# Redesigning a Two-Helix Face: A Worked Example on a DUF234 Domain Protein

The target is a DUF234 domain-containing protein from Campylobacter canadensis; the sequence used may be one domain of it. The binder is a minibinder of 68 residues.

Target sequence: MFTSNYTRFYFYFLKPNEKLILNDKERAFNKIINNFSEYLSFIYELVACEYAQNKFNIFNVSSIWGKDYECDIYYNNDDFCLLGEVKYKGKKICLKTLNELINKAKLLNLKVDYYLLFSNSGFSNNLLANKNNNVLCKDIFSFKEFL

Starting design: MKEEEKKELASEISKLLLEASAKNGEKKAEEIFEKFIKKYIDEVAEKGEDGVYDVLLDFIEELKEFLK

Predicted complex (target, then binder):
Amino acid sequence: MFTSNYTRFYFYFLKPNEKLILNDKERAFNKIINNFSEYLSFIYELVACEYAQNKFNIFNVSSIWGKDYECDIYYNNDDFCLLGEVKYKGKKICLKTLNELINKAKLLNLKVDYYLLFSNSGFSNNLLANKNNNVLCKDIFSFKEFL
Amino acid sequence: MKEEEKKELASEISKLLLEASAKNGEKKAEEIFEKFIKKYIDEVAEKGEDGVYDVLLDFIEELKEFLK
Repeated sequence: MFTSNYTRFYFYFLKPNEKLILNDKERAFNKIINNFSEYLSFIYELVACEYAQNKFNIFNVSSIWGKDYECDIYYNNDDFCLLGEVKYKGKKICLKTLNELINKAKLLNLKVDYYLLFSNSGFSNNLLANKNNNVLCKDIFSFKEFL
Repeated sequence: MKEEEKKELASEISKLLLEASAKNGEKKAEEIFEKFIKKYIDEVAEKGEDGVYDVLLDFIEELKEFLK
């Protein structure tokens, strides 16, 4: 499952542009480069889910989507529940982000065992000072063992 | 080159690009990616699908060397 998602590099950048490359190299180059940052953001989300699977020895950690909510990291069974957010770009993850995630847990009627926050830009001091022990703050270097 | 092999190489490239961006900044990772895409485009234009495998392998090695 996750291996097929990582092959999106090939199917997002390489395969669809083969005909364009033959007709207009400059246009193909610009199209590919313009999507690079968005692609890395997506890959970061997938790697964060893979980290959670390895850390907790579980399967099928993924994002979830609803009409009025989205979570980047989700896992739930009768015994164990994870919920999380992934920020590749932008500002540090702050306490507001954590509170929004907790509110999503209430909306979904979930008893969350761990909240996972993944940031490439870091975490605010207010968040780190005020979070409960079941809130895990991780960066890309936490992924080193399986990258 | 078989489709499965392309998928495996693309999967490895994706993880290496993310690591490069995290360790050295996205701007550096994008510079490496741009260099690769220019080579990829030239190779596909000249050789079509027959040139893809070698270019992907070369990129993986370049990324691994950058990350040393």

The structures and the outcomes below are all computed; nobody has measured any of them at the bench.

The site on the target is mostly helical and rich in greasy and aromatic side chains, among them Phe9, Phe29, Ile33, Phe36, Ile43 and Ile140. Charged residues sit among them: Arg8, Lys25, Glu26 and Glu50. The binder faces this surface with two helices, helix 1 and helix 2. Each step edits the running best, and an edit is carried forward only if the new design is predicted to be better.

## Step 1: Ser14Asp

What happens when Ser14, on binder helix 1, becomes aspartate?

Result: the edit is predicted to be beneficial, and Asp14 joins the running best. Ser14 hydrogen-bonds to target Tyr39 and packs against target Ile43, and Asp14 does both as well. What is new is a negative charge, which may suit a site that has target Arg8 nearby.

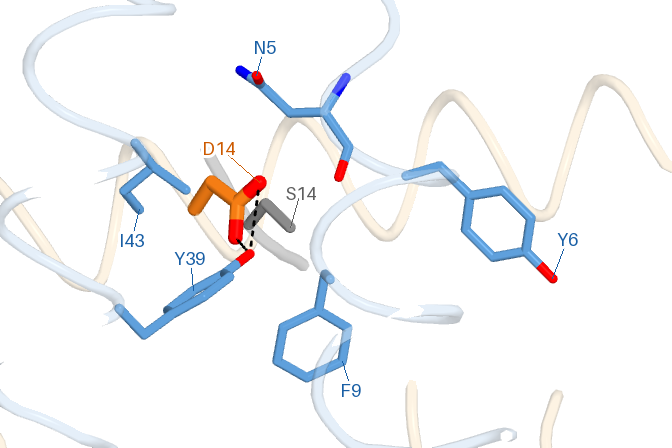
Ser14Asp, with the old side chain in gray, the new one in orange and target residues including Tyr39 and Ile43 in blue. Only one of the repeated predictions is pictured each time, with dashes for its possible hydrogen bonds; the discussion ignores those that don't recur across predictions.

## Step 2: Lys38Arg

On binder helix 2, does it matter whether position 38 carries lysine or arginine?

Result: the predicted effect is neutral, so Lys38 stays. Lys38 rests on target Phe29. Arg38 keeps that contact and adds a salt bridge with target Glu26. Both side chains are positively charged, which may be why the swap changes so little.

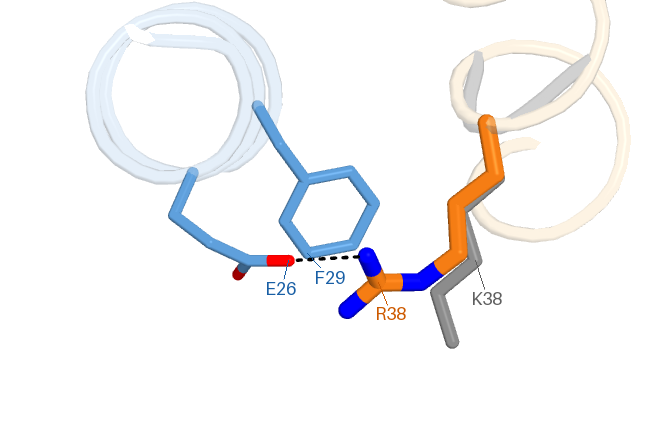
Lys38Arg, shown with target residues Glu26 and Phe29.

## Step 3: Leu17Pro with Phe33Asn

What if helix 1 takes a proline at position 17 while helix 2 takes an asparagine at position 33?

Result: this pair is a far poorer predicted binder, and the running best is unchanged. Leu17 packs on target Phe36, and Phe33 sits among target Phe9, Phe13, Ile32, Ile33 and Phe36. With both edits, the model no longer places the binder reliably. Proline tends to break helices and asparagine is polar, so either could plausibly do harm; the pair cannot say which does.

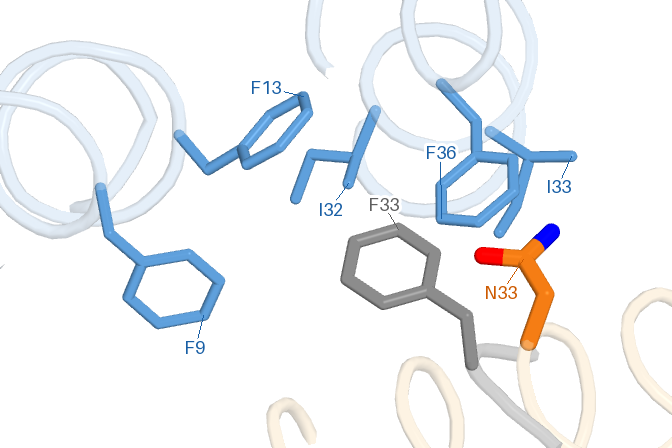
Phe33Asn, with the variant laid onto the earlier design's pose, near target residues Phe9, Phe13, Ile32, Ile33 and Phe36.

## Step 4: Ala10Tyr

Can position 10 on helix 1 take a tyrosine in place of its small alanine?

Result: the predicted effect is positive, and Tyr10 is carried forward. Alanine and tyrosine touch the same target residues, Tyr6 and Phe9. The likely gain is size and aromaticity, since a larger ring can cover more of an aromatic patch.

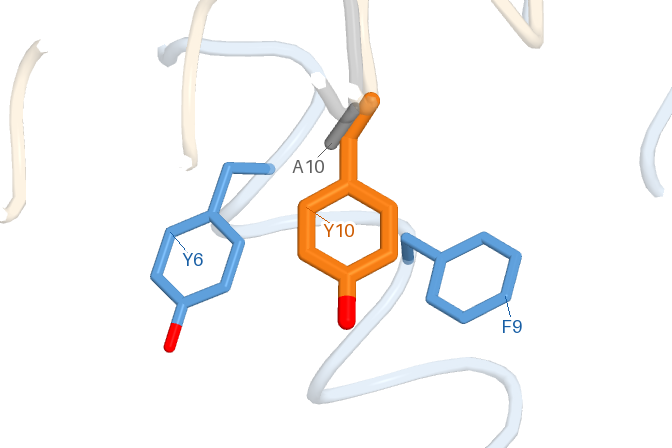
Ala10Tyr, shown with target residues Tyr6 and Phe9.

## Step 5: Ser11Asp with Lys38Arg

Lys38Arg returns, now joined by Ser11Asp on helix 1. How does the pair do?

Result: it is a better predicted binder, and both edits enter the running best. Ser11 touches target Asn5, while Asp11 has no steady target contact. Arg38 again keeps target Phe29 and reaches target Glu26. Lys38Arg alone was neutral in an earlier background, so the gain may come from Asp11 or from the combination; the contacts do not settle it.

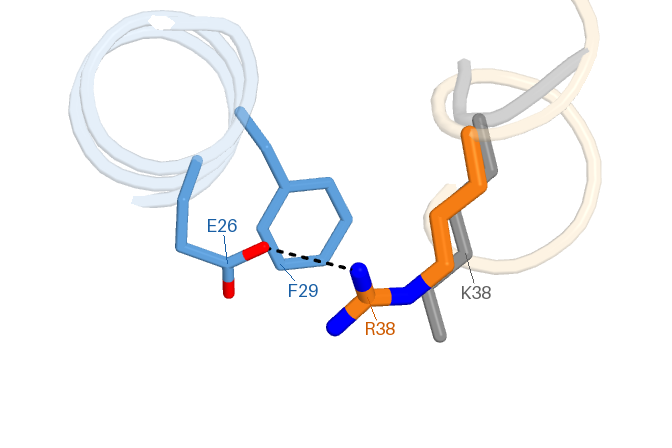
Lys38Arg, shown with target residues Glu26 and Phe29.

## Step 6: Arg38Tyr with Ile41Met

What if two helix 2 positions change together, Arg38 to tyrosine and Ile41 to methionine?

Result: the pair is predicted to be strongly deleterious and is dropped. Tyr38 still packs on target Phe29 but gives up the salt bridge with target Glu26. Met41 keeps target Lys25 and Phe29, and trades Ala28 and Ile32 for Ile21. Losing a charge pair probably costs something, though the two edits' shares cannot be separated.

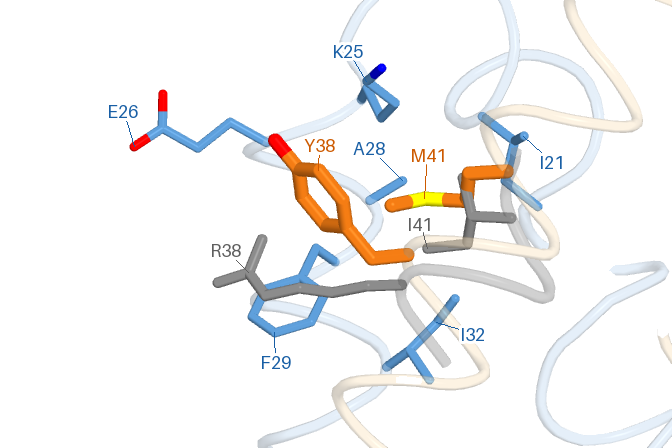
Arg38Tyr and Ile41Met, shown with target residues including Lys25, Glu26, Phe29 and Ile32.

## Step 7: Ile37Thr

Would threonine serve in place of Ile37 on helix 2?

Result: it makes a poorer predicted binder, so Ile37 stays. Both side chains touch target Phe29, Ile32 and Ile33. The neighbors are the same, but threonine is smaller and more polar, which probably suits this greasy pocket less well.

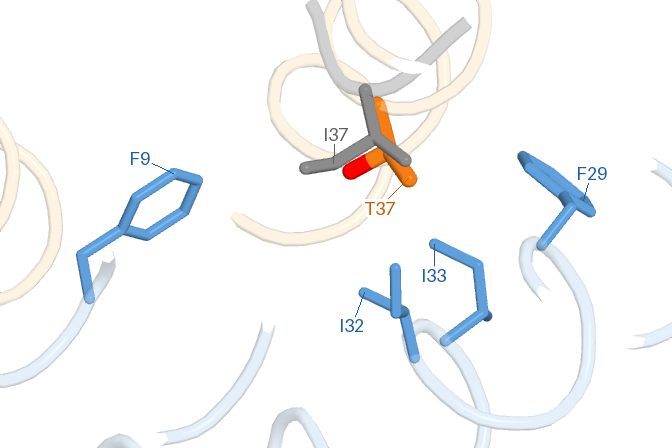
Ile37Thr, shown with target residues Phe9, Phe29, Ile32 and Ile33.

## Step 8: Lys15Arg

Helix 1 carries a lysine at position 15. Is arginine equivalent?

Result: the edit is predicted to be neutral, and Lys15 is kept. Lys15 forms a salt bridge with target Glu50 and packs on target Ile140 and Phe143; Arg15 keeps only the Phe143 contact. Those losses would suggest a penalty, so the contacts do not explain the tie.

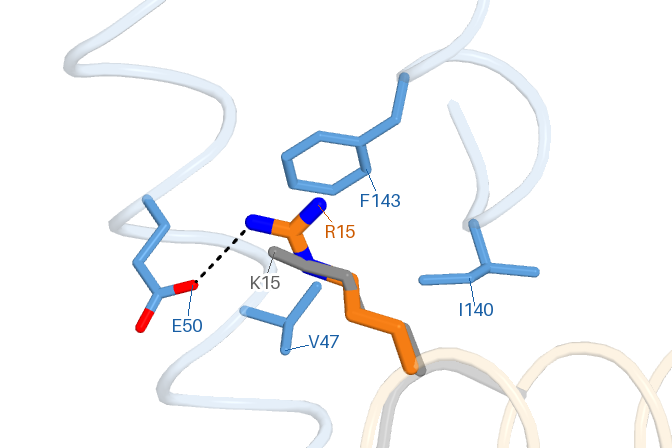
Lys15Arg, shown with target residues Val47, Glu50, Ile140 and Phe143.

## Step 9: Ile41His

What does histidine do at position 41 of helix 2?

Result: the predicted effect is negative, and Ile41 remains. Ile41 packs on target Lys25, Ala28, Phe29 and Ile32. His41 keeps Phe29 but otherwise turns to target Leu14 and Ile21. A polar ring is probably a weaker match than isoleucine for these largely greasy neighbors.

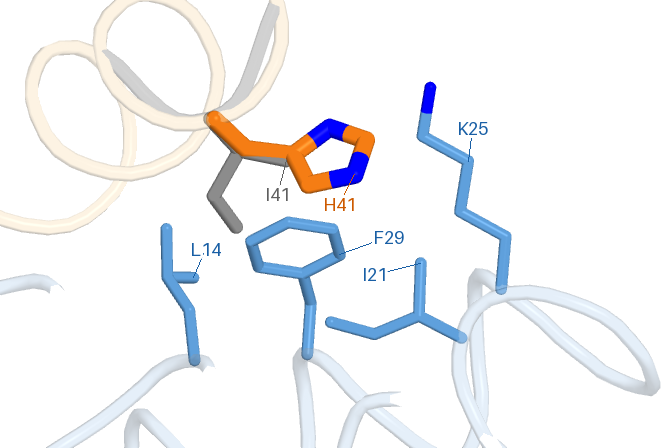
Ile41His, with the old binder laid onto the new pose, near target residues Leu14, Ile21, Lys25 and Phe29.

## Step 10: Leu18Asn with Glu19Leu

On helix 1, what if Leu18 becomes asparagine and its neighbor Glu19 becomes leucine?

Result: this is a far poorer predicted binder, and neither edit is kept. Leu18 is buried among target Leu40, Ile43, Tyr44, Val47 and Ile140, whereas Asn18 holds only Ile43. Glu19 packs on target Ile140 and Phe141; Leu19 moves to Leu147. Putting a polar group in a greasy pocket is a likely part of the cost, but the pair does not isolate it.

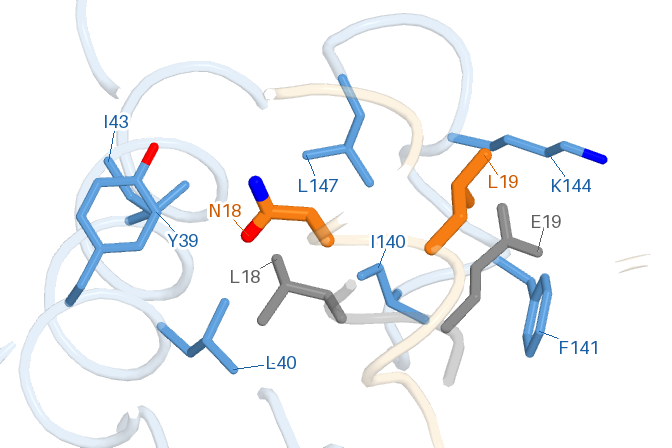
Leu18Asn and Glu19Leu, shown with target residues including Leu40, Ile43, Ile140, Phe141 and Leu147.

## Step 11: Asp14Glu with Leu17Gln

Can helix 1 accept a longer acid at position 14 together with glutamine at position 17?

Result: the pair is predicted to be strongly deleterious, so Asp14 and Leu17 stay. In the running best, Asp14 forms a salt bridge with target Arg8, hydrogen-bonds to Tyr39 and packs on Ile43. Glu14 keeps Arg8 but loses the other two. Gln17 still touches target Phe36, though as a polar side chain. Either change could contribute.

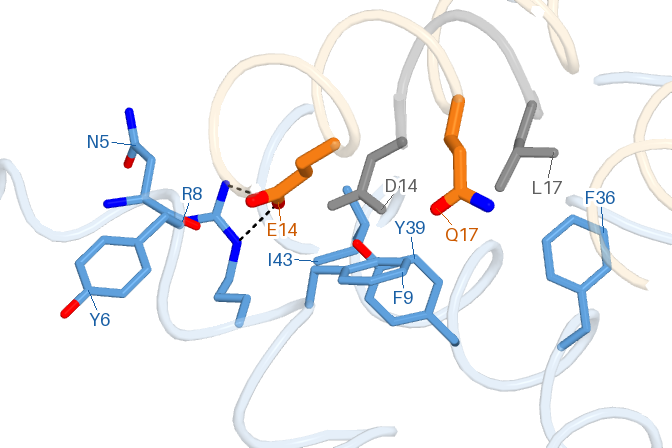
Asp14Glu and Leu17Gln, shown with target residues including Arg8, Phe36, Tyr39 and Ile43.

## Step 12: Lys7Asn

Near the start of helix 1, does Lys7 need its charge?

Result: apparently not, as asparagine is predicted to be neutral; Lys7 stays. Lys7 packs on target Thr7, and Asn7 packs on target Tyr6 instead. Lys7 has no charge partner on the target here, which may be why losing the charge matters little.

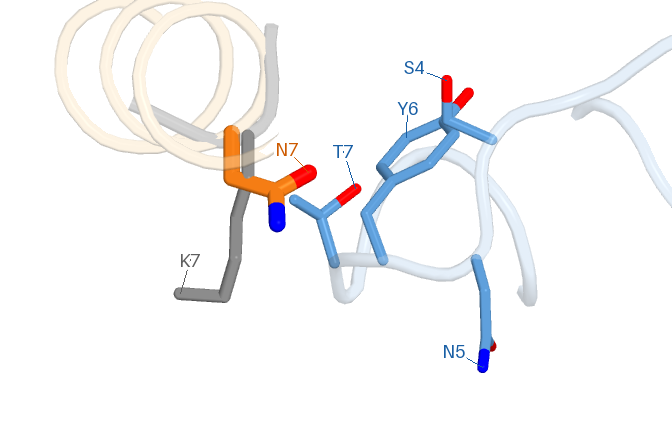
Lys7Asn, shown with target residues Ser4, Asn5, Tyr6 and Thr7.

## Step 13: Tyr10Met with Glu30Phe

What if Tyr10 on helix 1 becomes methionine while Glu30 on helix 2 becomes phenylalanine?

Result: the predicted effect is negative, and the running best stands. Met10 keeps target Phe9 but swaps Thr7 for target Tyr10. Phe30 touches the same target residues as Glu30, Ile33 and Phe36. Loss of the aromatic ring at position 10 is one possible cause, but the pair leaves it unproven.

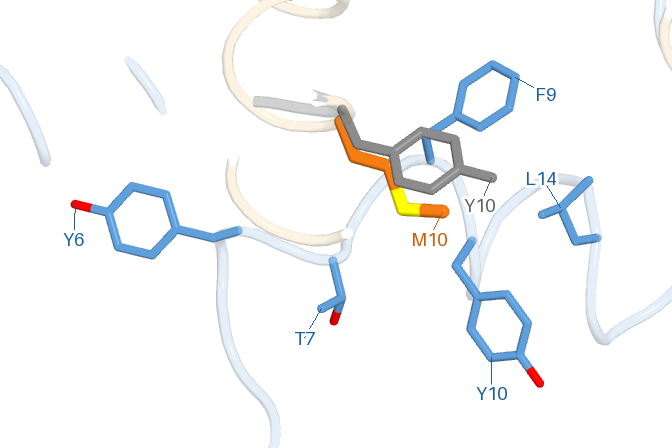
Tyr10Met, shown with target residues including Thr7, Phe9 and Tyr10.

## Step 14: Tyr40Leu

Is a greasy leucine enough at position 40 of helix 2?

Result: it gives a poorer predicted binder, so Tyr40 is retained. Tyr40 packs on target Phe9 and Leu14; Leu40 holds only Leu14. The missing aromatic ring, and with it the Phe9 contact, is the likely reason.

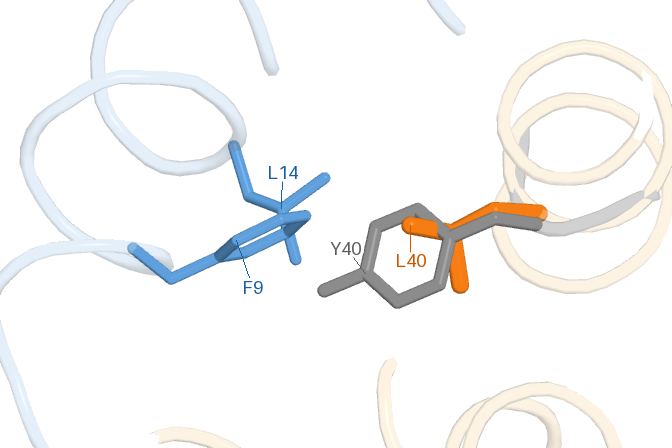
Tyr40Leu, shown with target residues Phe9 and Leu14.

## Step 15: Lys23Arg

How much does the choice between lysine and arginine matter at position 23 of helix 1?

Result: the swap is predicted to be neutral, and Lys23 stays. Lys23 only grazes target Phe141. Arg23 comes near target Lys144, a like charge that offers no attraction. So slight a contact probably leaves little to gain or lose.

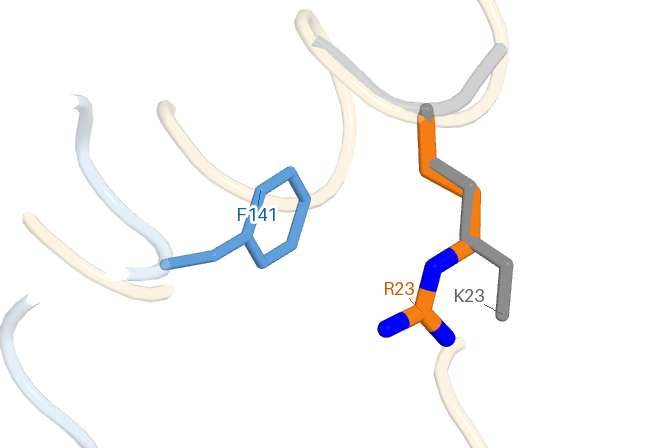
Lys23Arg, shown with target residue Phe141.

## Step 16: Tyr10Trp with Tyr40Pro

What if both tyrosines change, Tyr10 to tryptophan and Tyr40 to proline?

Result: the pair is a far poorer predicted binder and is not kept. The whole binder shifts on the target. Trp10 leaves target Thr7 and Phe9 for a faint touch on Arg8, while Pro40 keeps Leu14 but loses Phe9. Proline within helix 2 may well disturb the helix, but the effect of tryptophan cannot be judged separately.

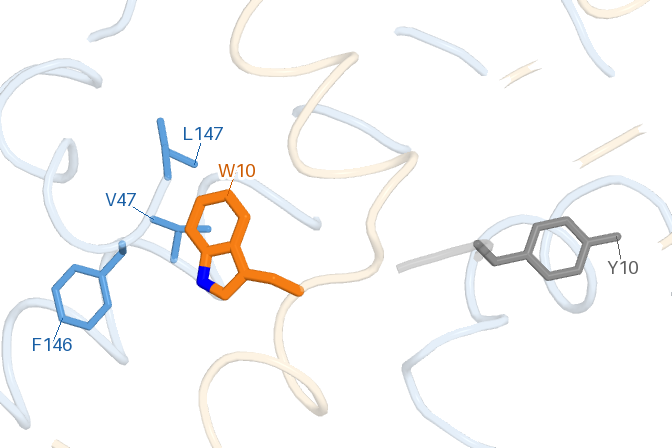
Tyr10Trp, with the old binder laid onto the new pose, near target residues Val47, Phe146 and Leu147.

## Step 17: Leu17Val with Asp42Glu

Do two conservative swaps, Leu17Val on helix 1 and Asp42Glu on helix 2, leave the design intact?

Result: no, the predicted effect is strongly negative, and both are dropped. Val17 still packs on target Phe36, and Glu42 still forms a salt bridge with target Lys25. Elsewhere, Asp14 loses its salt bridge with target Arg8, and Lys15 loses target Ile140 and Phe143. The contacts at the edited positions do not explain so large a drop.

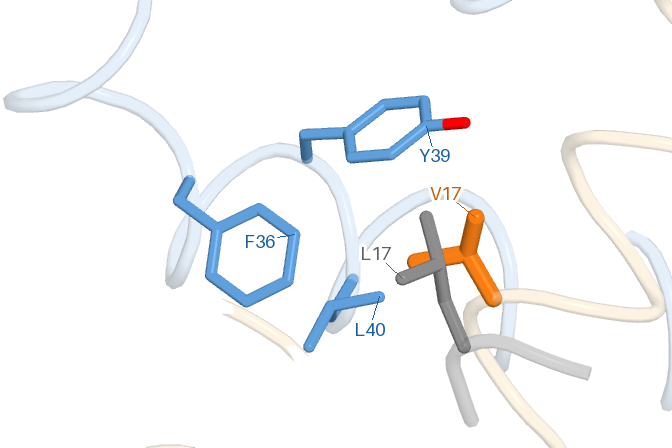
Leu17Val, shown with target residues Phe36, Tyr39 and Leu40.

## The final design

The overall best is the design from step 5, which carries Ala10Tyr, Ser11Asp, Ser14Asp and Lys38Arg. It is predicted to be a far better binder than the starting design.

Final design: MKEEEKKELYDEIDKLLLEASAKNGEKKAEEIFEKFIRKYIDEVAEKGEDGVYDVLLDFIEELKEFLK

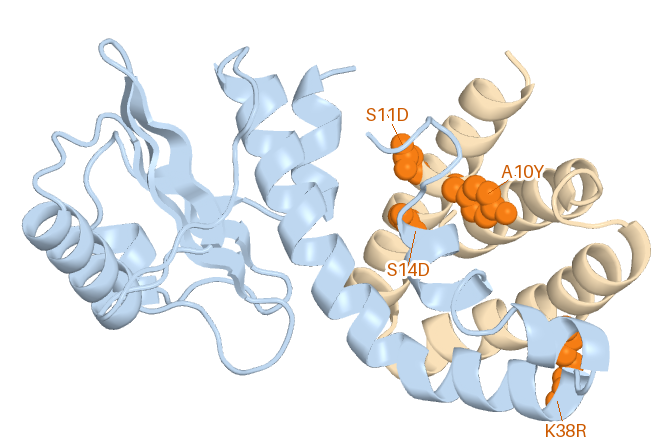
The whole final complex, with the target in pale blue, the binder in pale orange and the side chains that differ from the start as orange spheres.

## What this target wants from a binder

The predictions favor a greasy core flanked by well-placed charges. On helix 2, Ile37 and Ile41 should stay greasy: threonine and histidine, each tested alone, are predicted to be worse. Leu17, Leu18 and Phe33 look equally important, but every edit there came with a partner, so that advice is less certain.

Aromatic side chains suit the area around target Phe9. Tyrosine beats alanine at position 10 and leucine at position 40, each tested alone.

For charge, aspartate at position 14 is favored over serine, close to target Arg8 and Tyr39. Glutamate there was tried only alongside another edit. Position 15 accepts lysine or arginine near target Glu50, and so does position 38 near target Glu26. Asp42 pairs with target Lys25, but its one replacement was never tested alone. Positions 7 and 23 tolerate the swaps tried and seem poor places to look for gains.

What to avoid, on these predictions, is polar side chains in the greasy core. Proline inside either helix is also a poor bet, though it was tried only in pairs.